# A nanobody against a DUF3437 domain

A tyrosine sits just beyond the end of a helix, offering a binder both an aromatic ring and a hydrogen-bonding group. It belongs to our target, a DUF3437 domain-containing protein from Opisthokonta, and borders a largely nonpolar helical face. Every structure and binding effect we discuss is predicted by computer, and none is measured at the bench.

Here is the target: MFQKRFYEWSRESDERIRHAGVLALSAIVLAYPYSVPSFLPEVLMQLCPHTSDKQPMQGTAKKALSEFKRTHQDSWHEHKMQFSEDQLSILTDLLVSPNYYV

And here is the starting nanobody, numbered sequentially rather than by an antibody scheme: QVQLQESGGGLEQAGDSLRLSCAASGLTSSNDTSGWFRQAPGKEREFVAYIDSGGILIYYTNSVKGRFTISRDNAKNTVYLQMNSLKPEDTAVYYCARFVFALVGDGLDVSEYWGQGTQVTVSS

This is the structural model for those sequences.
């Protein structure tokens, strides 16, 4: 399972391996700018903590999540249906207000 | 079936520039990330540069940062490596790679494709 491997890399203390994992998770998010395949919500959950990681992991994660917001905002009312309430709660500060997309 | 073709390698003097191309055939979507890797004689293949499907994330190994530029043209299904300020240490066979993402059942699958390589030689 490639997603699990990339997640494990993103948790490593070695910064080169951790950044490779964060890059891999980010690449998956960026490959689906207008759709939400079933694996994508969990990839986003694995990526979100790196917005508080050290550089370059922080910059990589923030850029991927910012681009996710930009490309999904027009269809968010449909796309959010693929996410659980807990996942949406985590994403709220990274996306426009839930009232905008309701 | 996906096939990658590198081109643009050759003999250059230190300080010169060279542009590598990697054209893909049989790849009909942009759901991929791409990279350049190189292998000098007697050494392991090493990462050089990376670009995501939309060109949003771009990263380089430290030894080429500031000298090499990766780019892609999704309409031509081609990835480029512009190599400026070449050094003898850049001498290697350069490989392009594509990592294509797909949904298989309920999970992510990643298909890995490699070119056959193009030789770059930099003399002092």
């Amino acid at each position: 399972m490639f997603q699990k491997r990339f997640y494990e890399w993103s948790r490593e203390s070695d910064e080169r391996i951790r950044h490779a994992g964060v890059l891999a998770l980010s690449a998956i998010v960026l490959a689906y700018p207008y759709s939400v395949p079933s694996f994508l919500p969990e990839v986003l959950m694995q990526l979100c903590p790196h917005t508080s990681d050290k550089q370059p992991m922080q910059g990589t994660a923030k850029k991927a999540l910012s681009e996710f917001k930009r490309t999904h905002q027009d269809s968010w009312h449909e796309h959010k249906m693929q996410f659980s309430e807990d996942q949406l709660s985590i994403l709220t500060d990274l996306l426009v207000s839930p009232n905008y997309y309701v | 079936q996906v096939q990658l073709q590198e081109s643009g390698g050759g003999l250059e003097q230190a300080g010169d520039s060279l542009r590598l191309s990697c054209a893909a055939s049989g790849l009909t979507s942009s759901n991929d990330t791409s990279g350049w890797f190189r292998q000098a004689p007697g050494k392991e293949r090493e990462f050089v540069a990376y670009i995501d499907s939309g060109g949003i994330l771009i990263y380089y190994t430290n030894s080429v940062k500031g000298r090499f530029t990766i780019s892609r043209d999704n309409a031509k299904n081609t990835v480029y490596l512009q190599m400026n300020s070449l050094k003898p240490e850049d001498t290697a066979v350069y490989y392009c790679a594509r990592f294509v993402f797909a949904l298989v059942g309920d999970g992510l699958d990643v298909s890995e494709y490699w070119g056959q390589g193009t030789q770059v030689t930099v003399s002092s």

Each mutant is compared with its parent, the best design up to that point. The swaps are always in the nanobody, and they are chosen by a script.

## The helical face and its edges

We begin in CDR2 with Ile56→Asp, which is expected to reduce affinity sharply. Isoleucine lies against target Leu30, Lys63 and Glu67, and its backbone hydrogen-bonds to that lysine. The mutant cannot be placed reliably, but aspartate plausibly gives up nonpolar contact while bringing a negative charge near the glutamate.

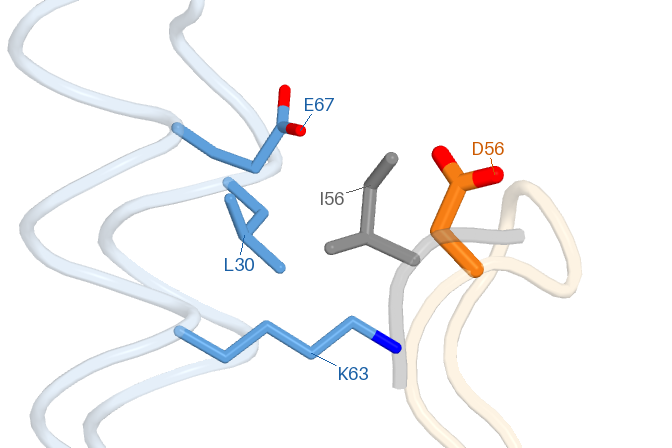
Ile56→Asp beside target Leu30, Lys63 and Glu67, with the old side chain gray, the new one orange and target residues blue, as in all the close-ups. The close-ups each come from a single predicted structure, whose polar contacts are dashed; only those that persist from model to model count as bonds in the text.

Asn31→Val, in CDR1, scores level with the parent. The contact shifts from target Tyr32, our opening tyrosine, to target Ala31. Binder Leu103 picks up the tyrosine, while binder Ser53 and Phe101 lose hydrogen bonds and binder Tyr59 leaves target Leu23. The changes may offset one another, and we keep the parent.

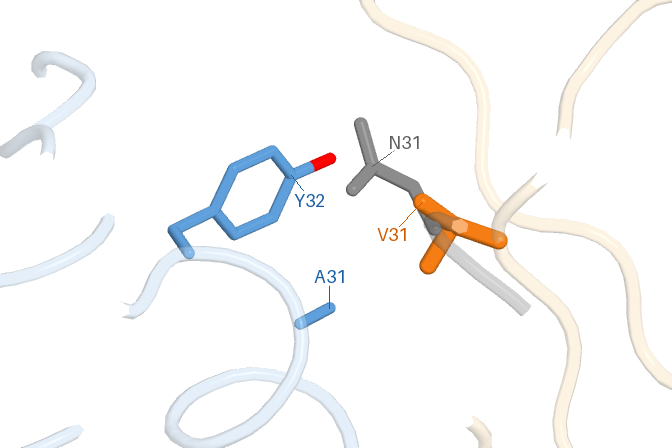
Asn31→Val with target Ala31 and Tyr32.

Back in CDR2, Leu57→Arg is expected to be a much weaker binder. Leucine nestles among target Leu30, Thr60 and Lys63. No dependable model of the new complex emerges, but a long, charged side chain probably fits this partly nonpolar space poorly.

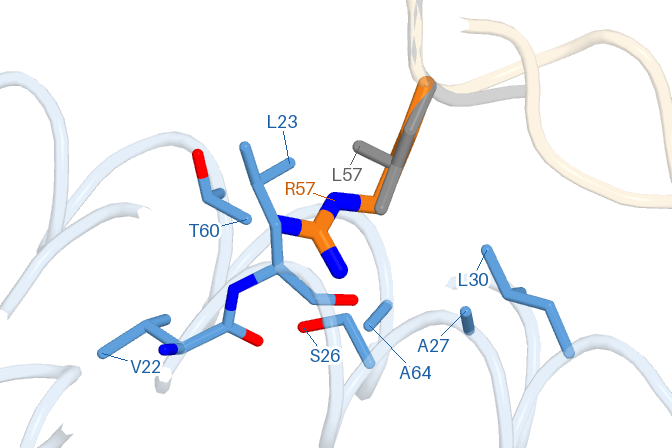
Leu57→Arg laid onto the parent's pose, amid target residues including Leu23, Leu30 and Thr60.

The double mutant Tyr59→Leu + Val110→Met scores far below the parent. In CDR2, Tyr59 covers target His19 and Leu23 and hydrogen-bonds to target Thr60, a bond leucine cannot make. In CDR3, Val110 meets target Phe2. The new arrangement is uncertain, and we cannot divide the blame between the swaps.

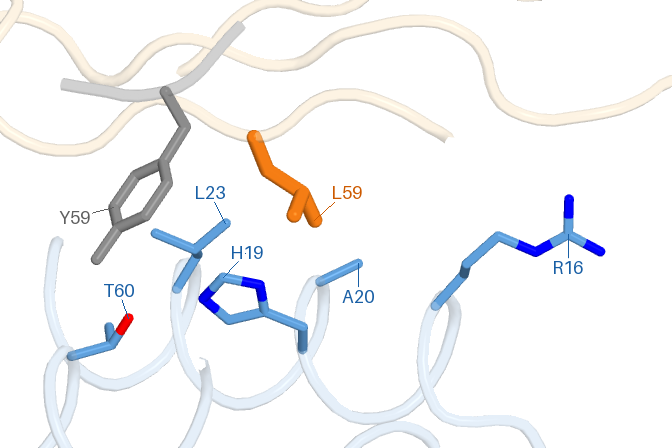
Tyr59→Leu with target residues including His19, Leu23 and Thr60.

Thr33→Ile + Val110→Lys is expected to reduce affinity. Thr33, in CDR1, only grazes target Ala27, and lysine would put a charge where valine meets target Phe2. Either swap could be responsible, and the model is too uncertain to show new contacts.

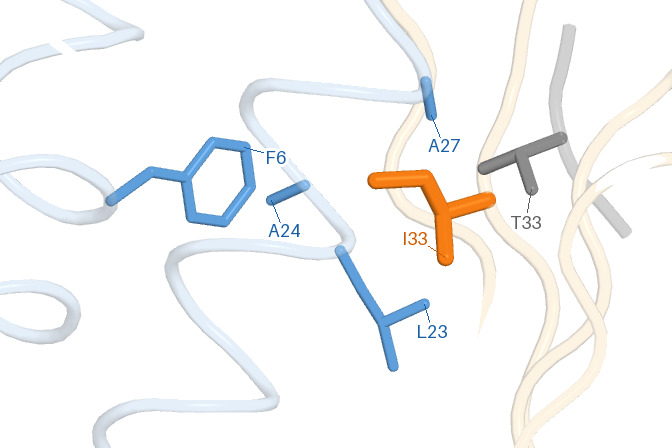
Thr33→Ile with target Phe6, Leu23, Ala24 and Ala27.

## CDR3 and the target's loops

Phe101→Leu scores below the parent. The phenylalanine spreads across target Ala27, Ile28, Ala31 and Tyr32, and its backbone hydrogen-bonds to the tyrosine. We have no trustworthy geometry for the mutant, but leucine is also hydrophobic, so the ring's size and flatness likely matter.

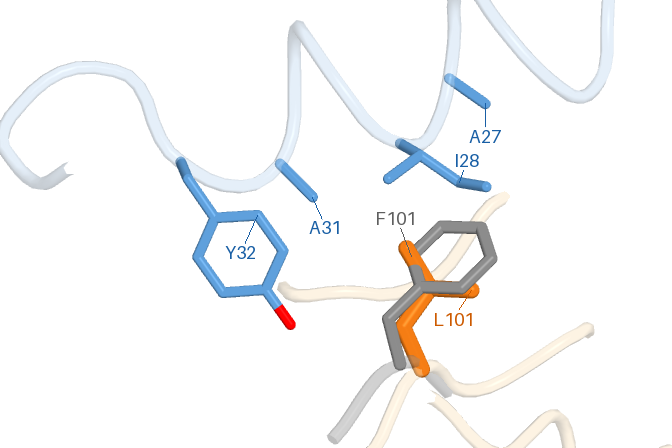
Phe101→Leu with target Ala27, Ile28, Ala31 and Tyr32.

With Leu108→Gly, we expect a far weaker binder. Leucine fits against target Gln3, Ile28 and Phe39. The mutant does not settle into a clear position, and glycine presumably leaves that patch uncovered while loosening the loop.

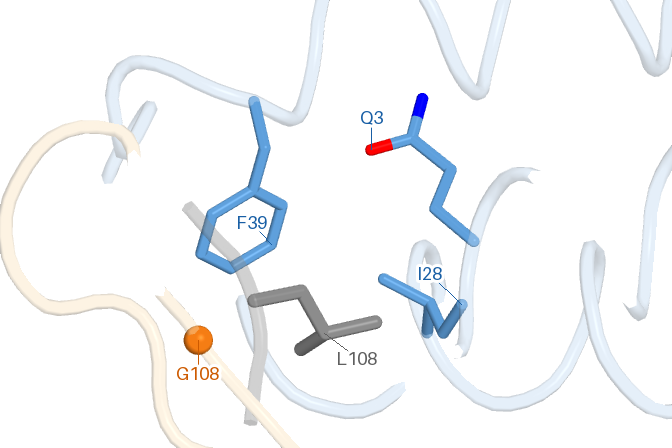
Leu108→Gly laid onto the parent's pose, with target Gln3, Ile28 and Phe39.

Ile56→Gly + Ala102→Arg is expected to reduce affinity greatly. One swap removes the CDR2 side chain lying on target Leu30, Lys63 and Glu67. The other adds bulk and charge where alanine just brushes target Tyr32 and Phe39. The binding mode is unresolved, and the effects cannot be separated.

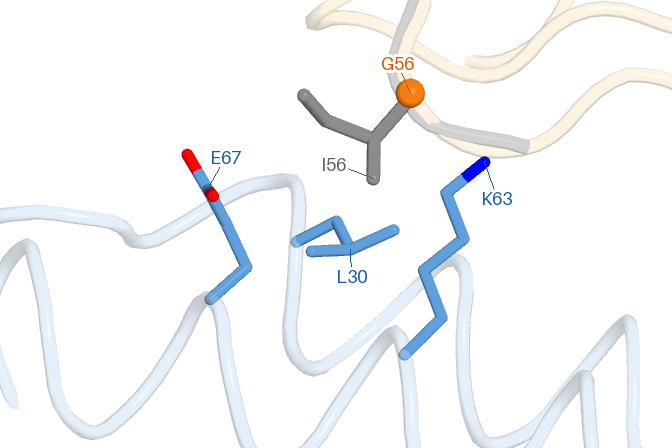
Ile56→Gly laid onto the parent's pose, with target Leu30, Lys63 and Glu67.

Ala102→Ser is expected to leave affinity essentially unchanged. Like alanine, serine only skims target Tyr32 and Phe39, so its hydroxyl seems to add little. The parent stays.

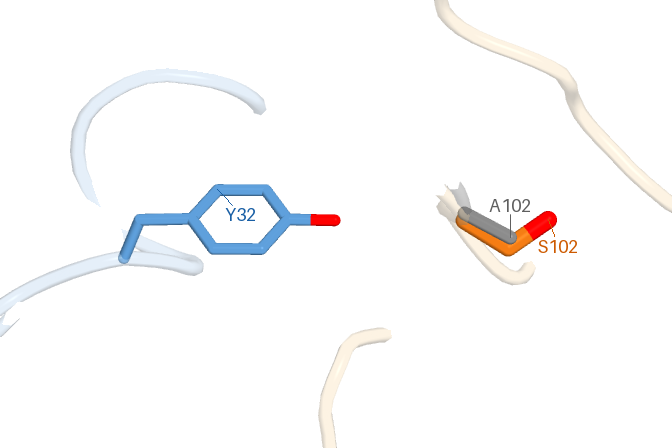
Ala102→Ser near target Tyr32.

At the same position, Ala102→Tyr scores below the parent. The new ring makes only glancing contact with target Tyr32. Binder Thr33 and Asp109 gain contacts with target Ala27 and Phe2, respectively, but binder Phe101 loses target Ala31 and its bond to the tyrosine, and binder Ser53 loses its hydrogen bond too. A large residue here appears to disturb the surrounding fit.

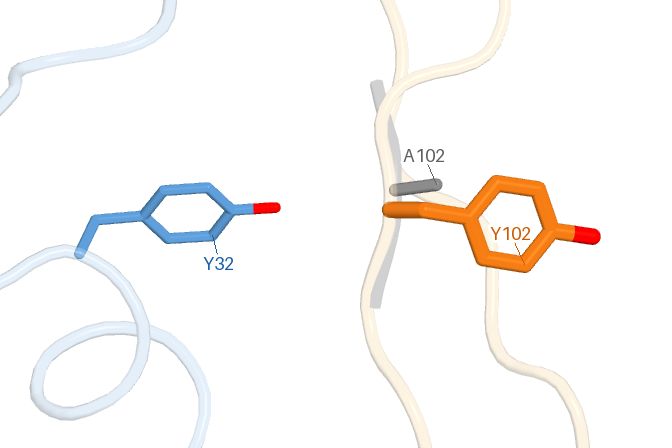
Ala102→Tyr near target Tyr32.

One residue along, Leu103→Glu is expected to enhance affinity. Leucine touches only target Phe39. Glutamate keeps that contact, adds target Pro37, and hydrogen-bonds to both the backbone and side chain of target Ser38. Binder Thr33 also settles against target Ala27. Glutamate probably suits this loop because its carbon stem can lie along the rings while its carboxylate accepts hydrogen bonds. This mutant becomes the parent.

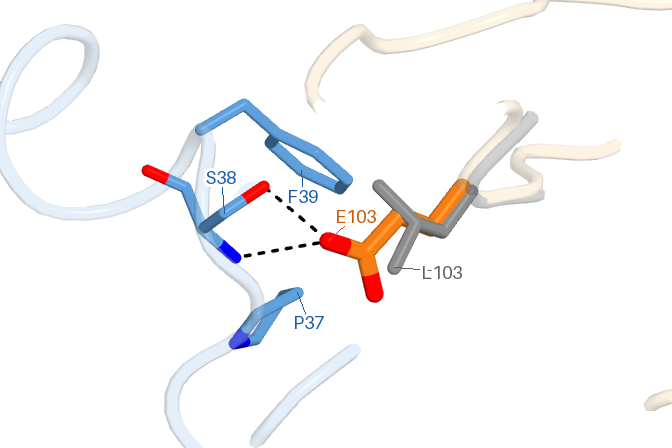
Leu103→Glu with target Pro37, Ser38 and Phe39.

Tyr50→Met + Asp106→Thr is expected to be a stronger binder than that new parent. In CDR2, methionine makes lighter contact with target Leu23 than tyrosine does. In CDR3, threonine retains aspartate's backbone hydrogen bond to target Ser38, and elsewhere binder Leu57 gains target Ser26. Removing a negative charge near binder Glu103 might help, but neither swap is tested alone. We carry both forward.

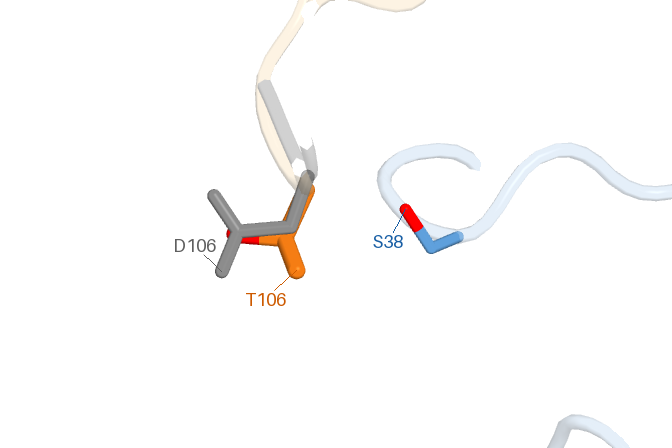
Asp106→Thr beside target Ser38.

## CDR1, CDR2 and the central helix

Asn31→Ile scores below the parent. In this parent, asparagine hydrogen-bonds to the backbone of target Ala31 and rests against target Tyr32, whereas isoleucine just touches the alanine. Binder Thr33 loses target Ala27, binder Leu57 loses target Thr60, and binder Glu103 loses its bond to the backbone of target Ser38. Since valine is tolerated in the earlier background, the cost may reflect extra bulk, or a hydrogen bond that matters more now.

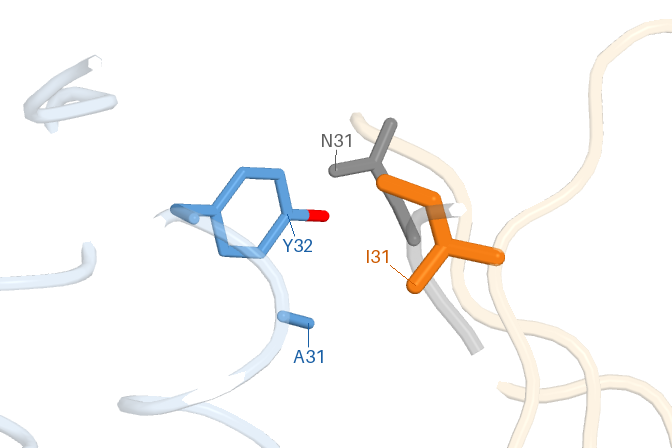
Asn31→Ile with target Ala31 and Tyr32.

For Ile58→Thr, in CDR2, the expectation is enhanced affinity. Neither side chain touches the target consistently, and the only contact change is that binder Leu57 lets go of target Ser26. The contacts do not explain the gain. This mutant is now the parent.

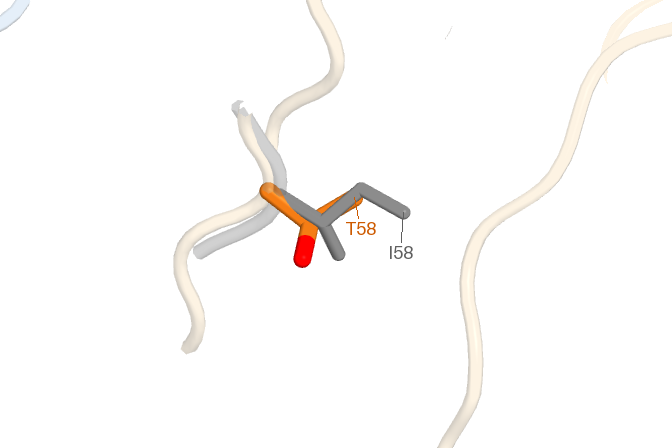
Ile58→Thr, with no target residue near enough to be drawn.

Next door, Leu57→Phe scores far below the parent. Leucine here contacts target Leu23, Leu30 and Thr60. The ring gives up the first, keeps the others, and reaches target Ser26, Lys63 and Ala64, while binder Ser53 loses its hydrogen bond to the backbone of target Leu30. Despite touching more of the target, the ring may push CDR2 out of place. Together with arginine, it suggests a space sized for leucine.

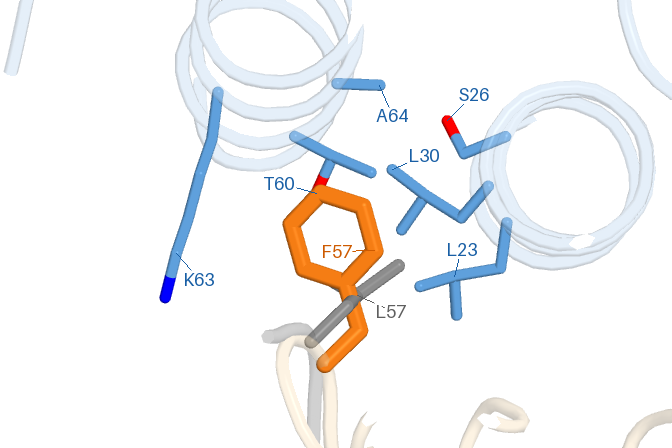
Leu57→Phe amid target Leu23, Ser26, Leu30, Thr60, Lys63 and Ala64.

Asp52→Leu is expected to be a much weaker binder. Aspartate sits against target Leu30, which might seem to invite a hydrophobic partner, yet the mutant yields no convincing complex. The contacts leave this unexplained, though aspartates often help hold a turn in shape.

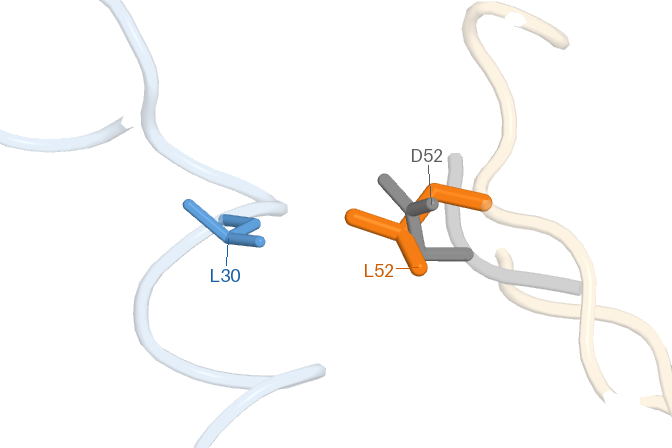
Asp52→Leu beside target Leu30.

## What this target wants

The best design carries Tyr50→Met + Ile58→Thr + Leu103→Glu + Asp106→Thr. It scores far above the starting nanobody, and its predicted interface is moderately confident.

Its sequence is: QVQLQESGGGLEQAGDSLRLSCAASGLTSSNDTSGWFRQAPGKEREFVAMIDSGGILTYYTNSVKGRFTISRDNAKNTVYLQMNSLKPEDTAVYYCARFVFAEVGTGLDVSEYWGQGTQVTVSS

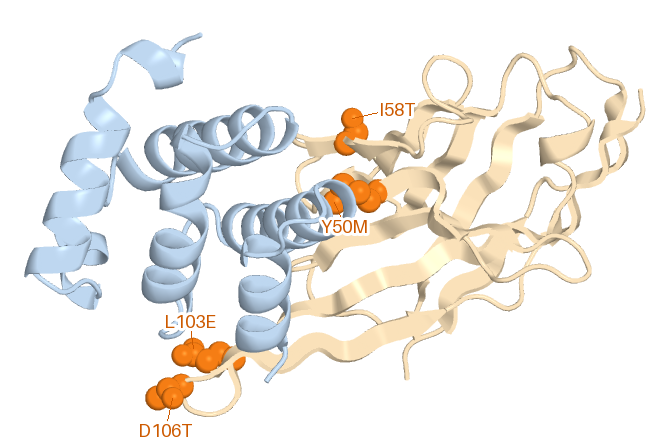
The final complex, with the target pale blue, the nanobody pale orange and the side chains that differ from the start as orange spheres.

The predictions favor well-fitted nonpolar side chains across the helical face. In CDR2, that means Ile56 against target Lys63 and Glu67, and Leu57 against target Leu23, Leu30 and Thr60. In CDR3, it means an aromatic Phe101 reaching from target Ala27 to Tyr32, and Leu108 on target Ile28 and Phe39. Binder Tyr59 and Val110 also remain in contact, though neither is tested alone.

Polar groups are favored where they find partners, most clearly binder Glu103 at target Ser38. Binder Asn31 and Ser53 bond to the target's backbone, and binder Asp52 is best retained. Binder Thr58 and the Met50 and Thr106 pair are favored for less certain reasons.

In the nanobody, the predictions argue against aspartate at 56, larger side chains at 57, smaller ones at 101 or 108, and leucine at 52. They also disfavor isoleucine at 31 and bulk at 102, where alanine or serine is enough.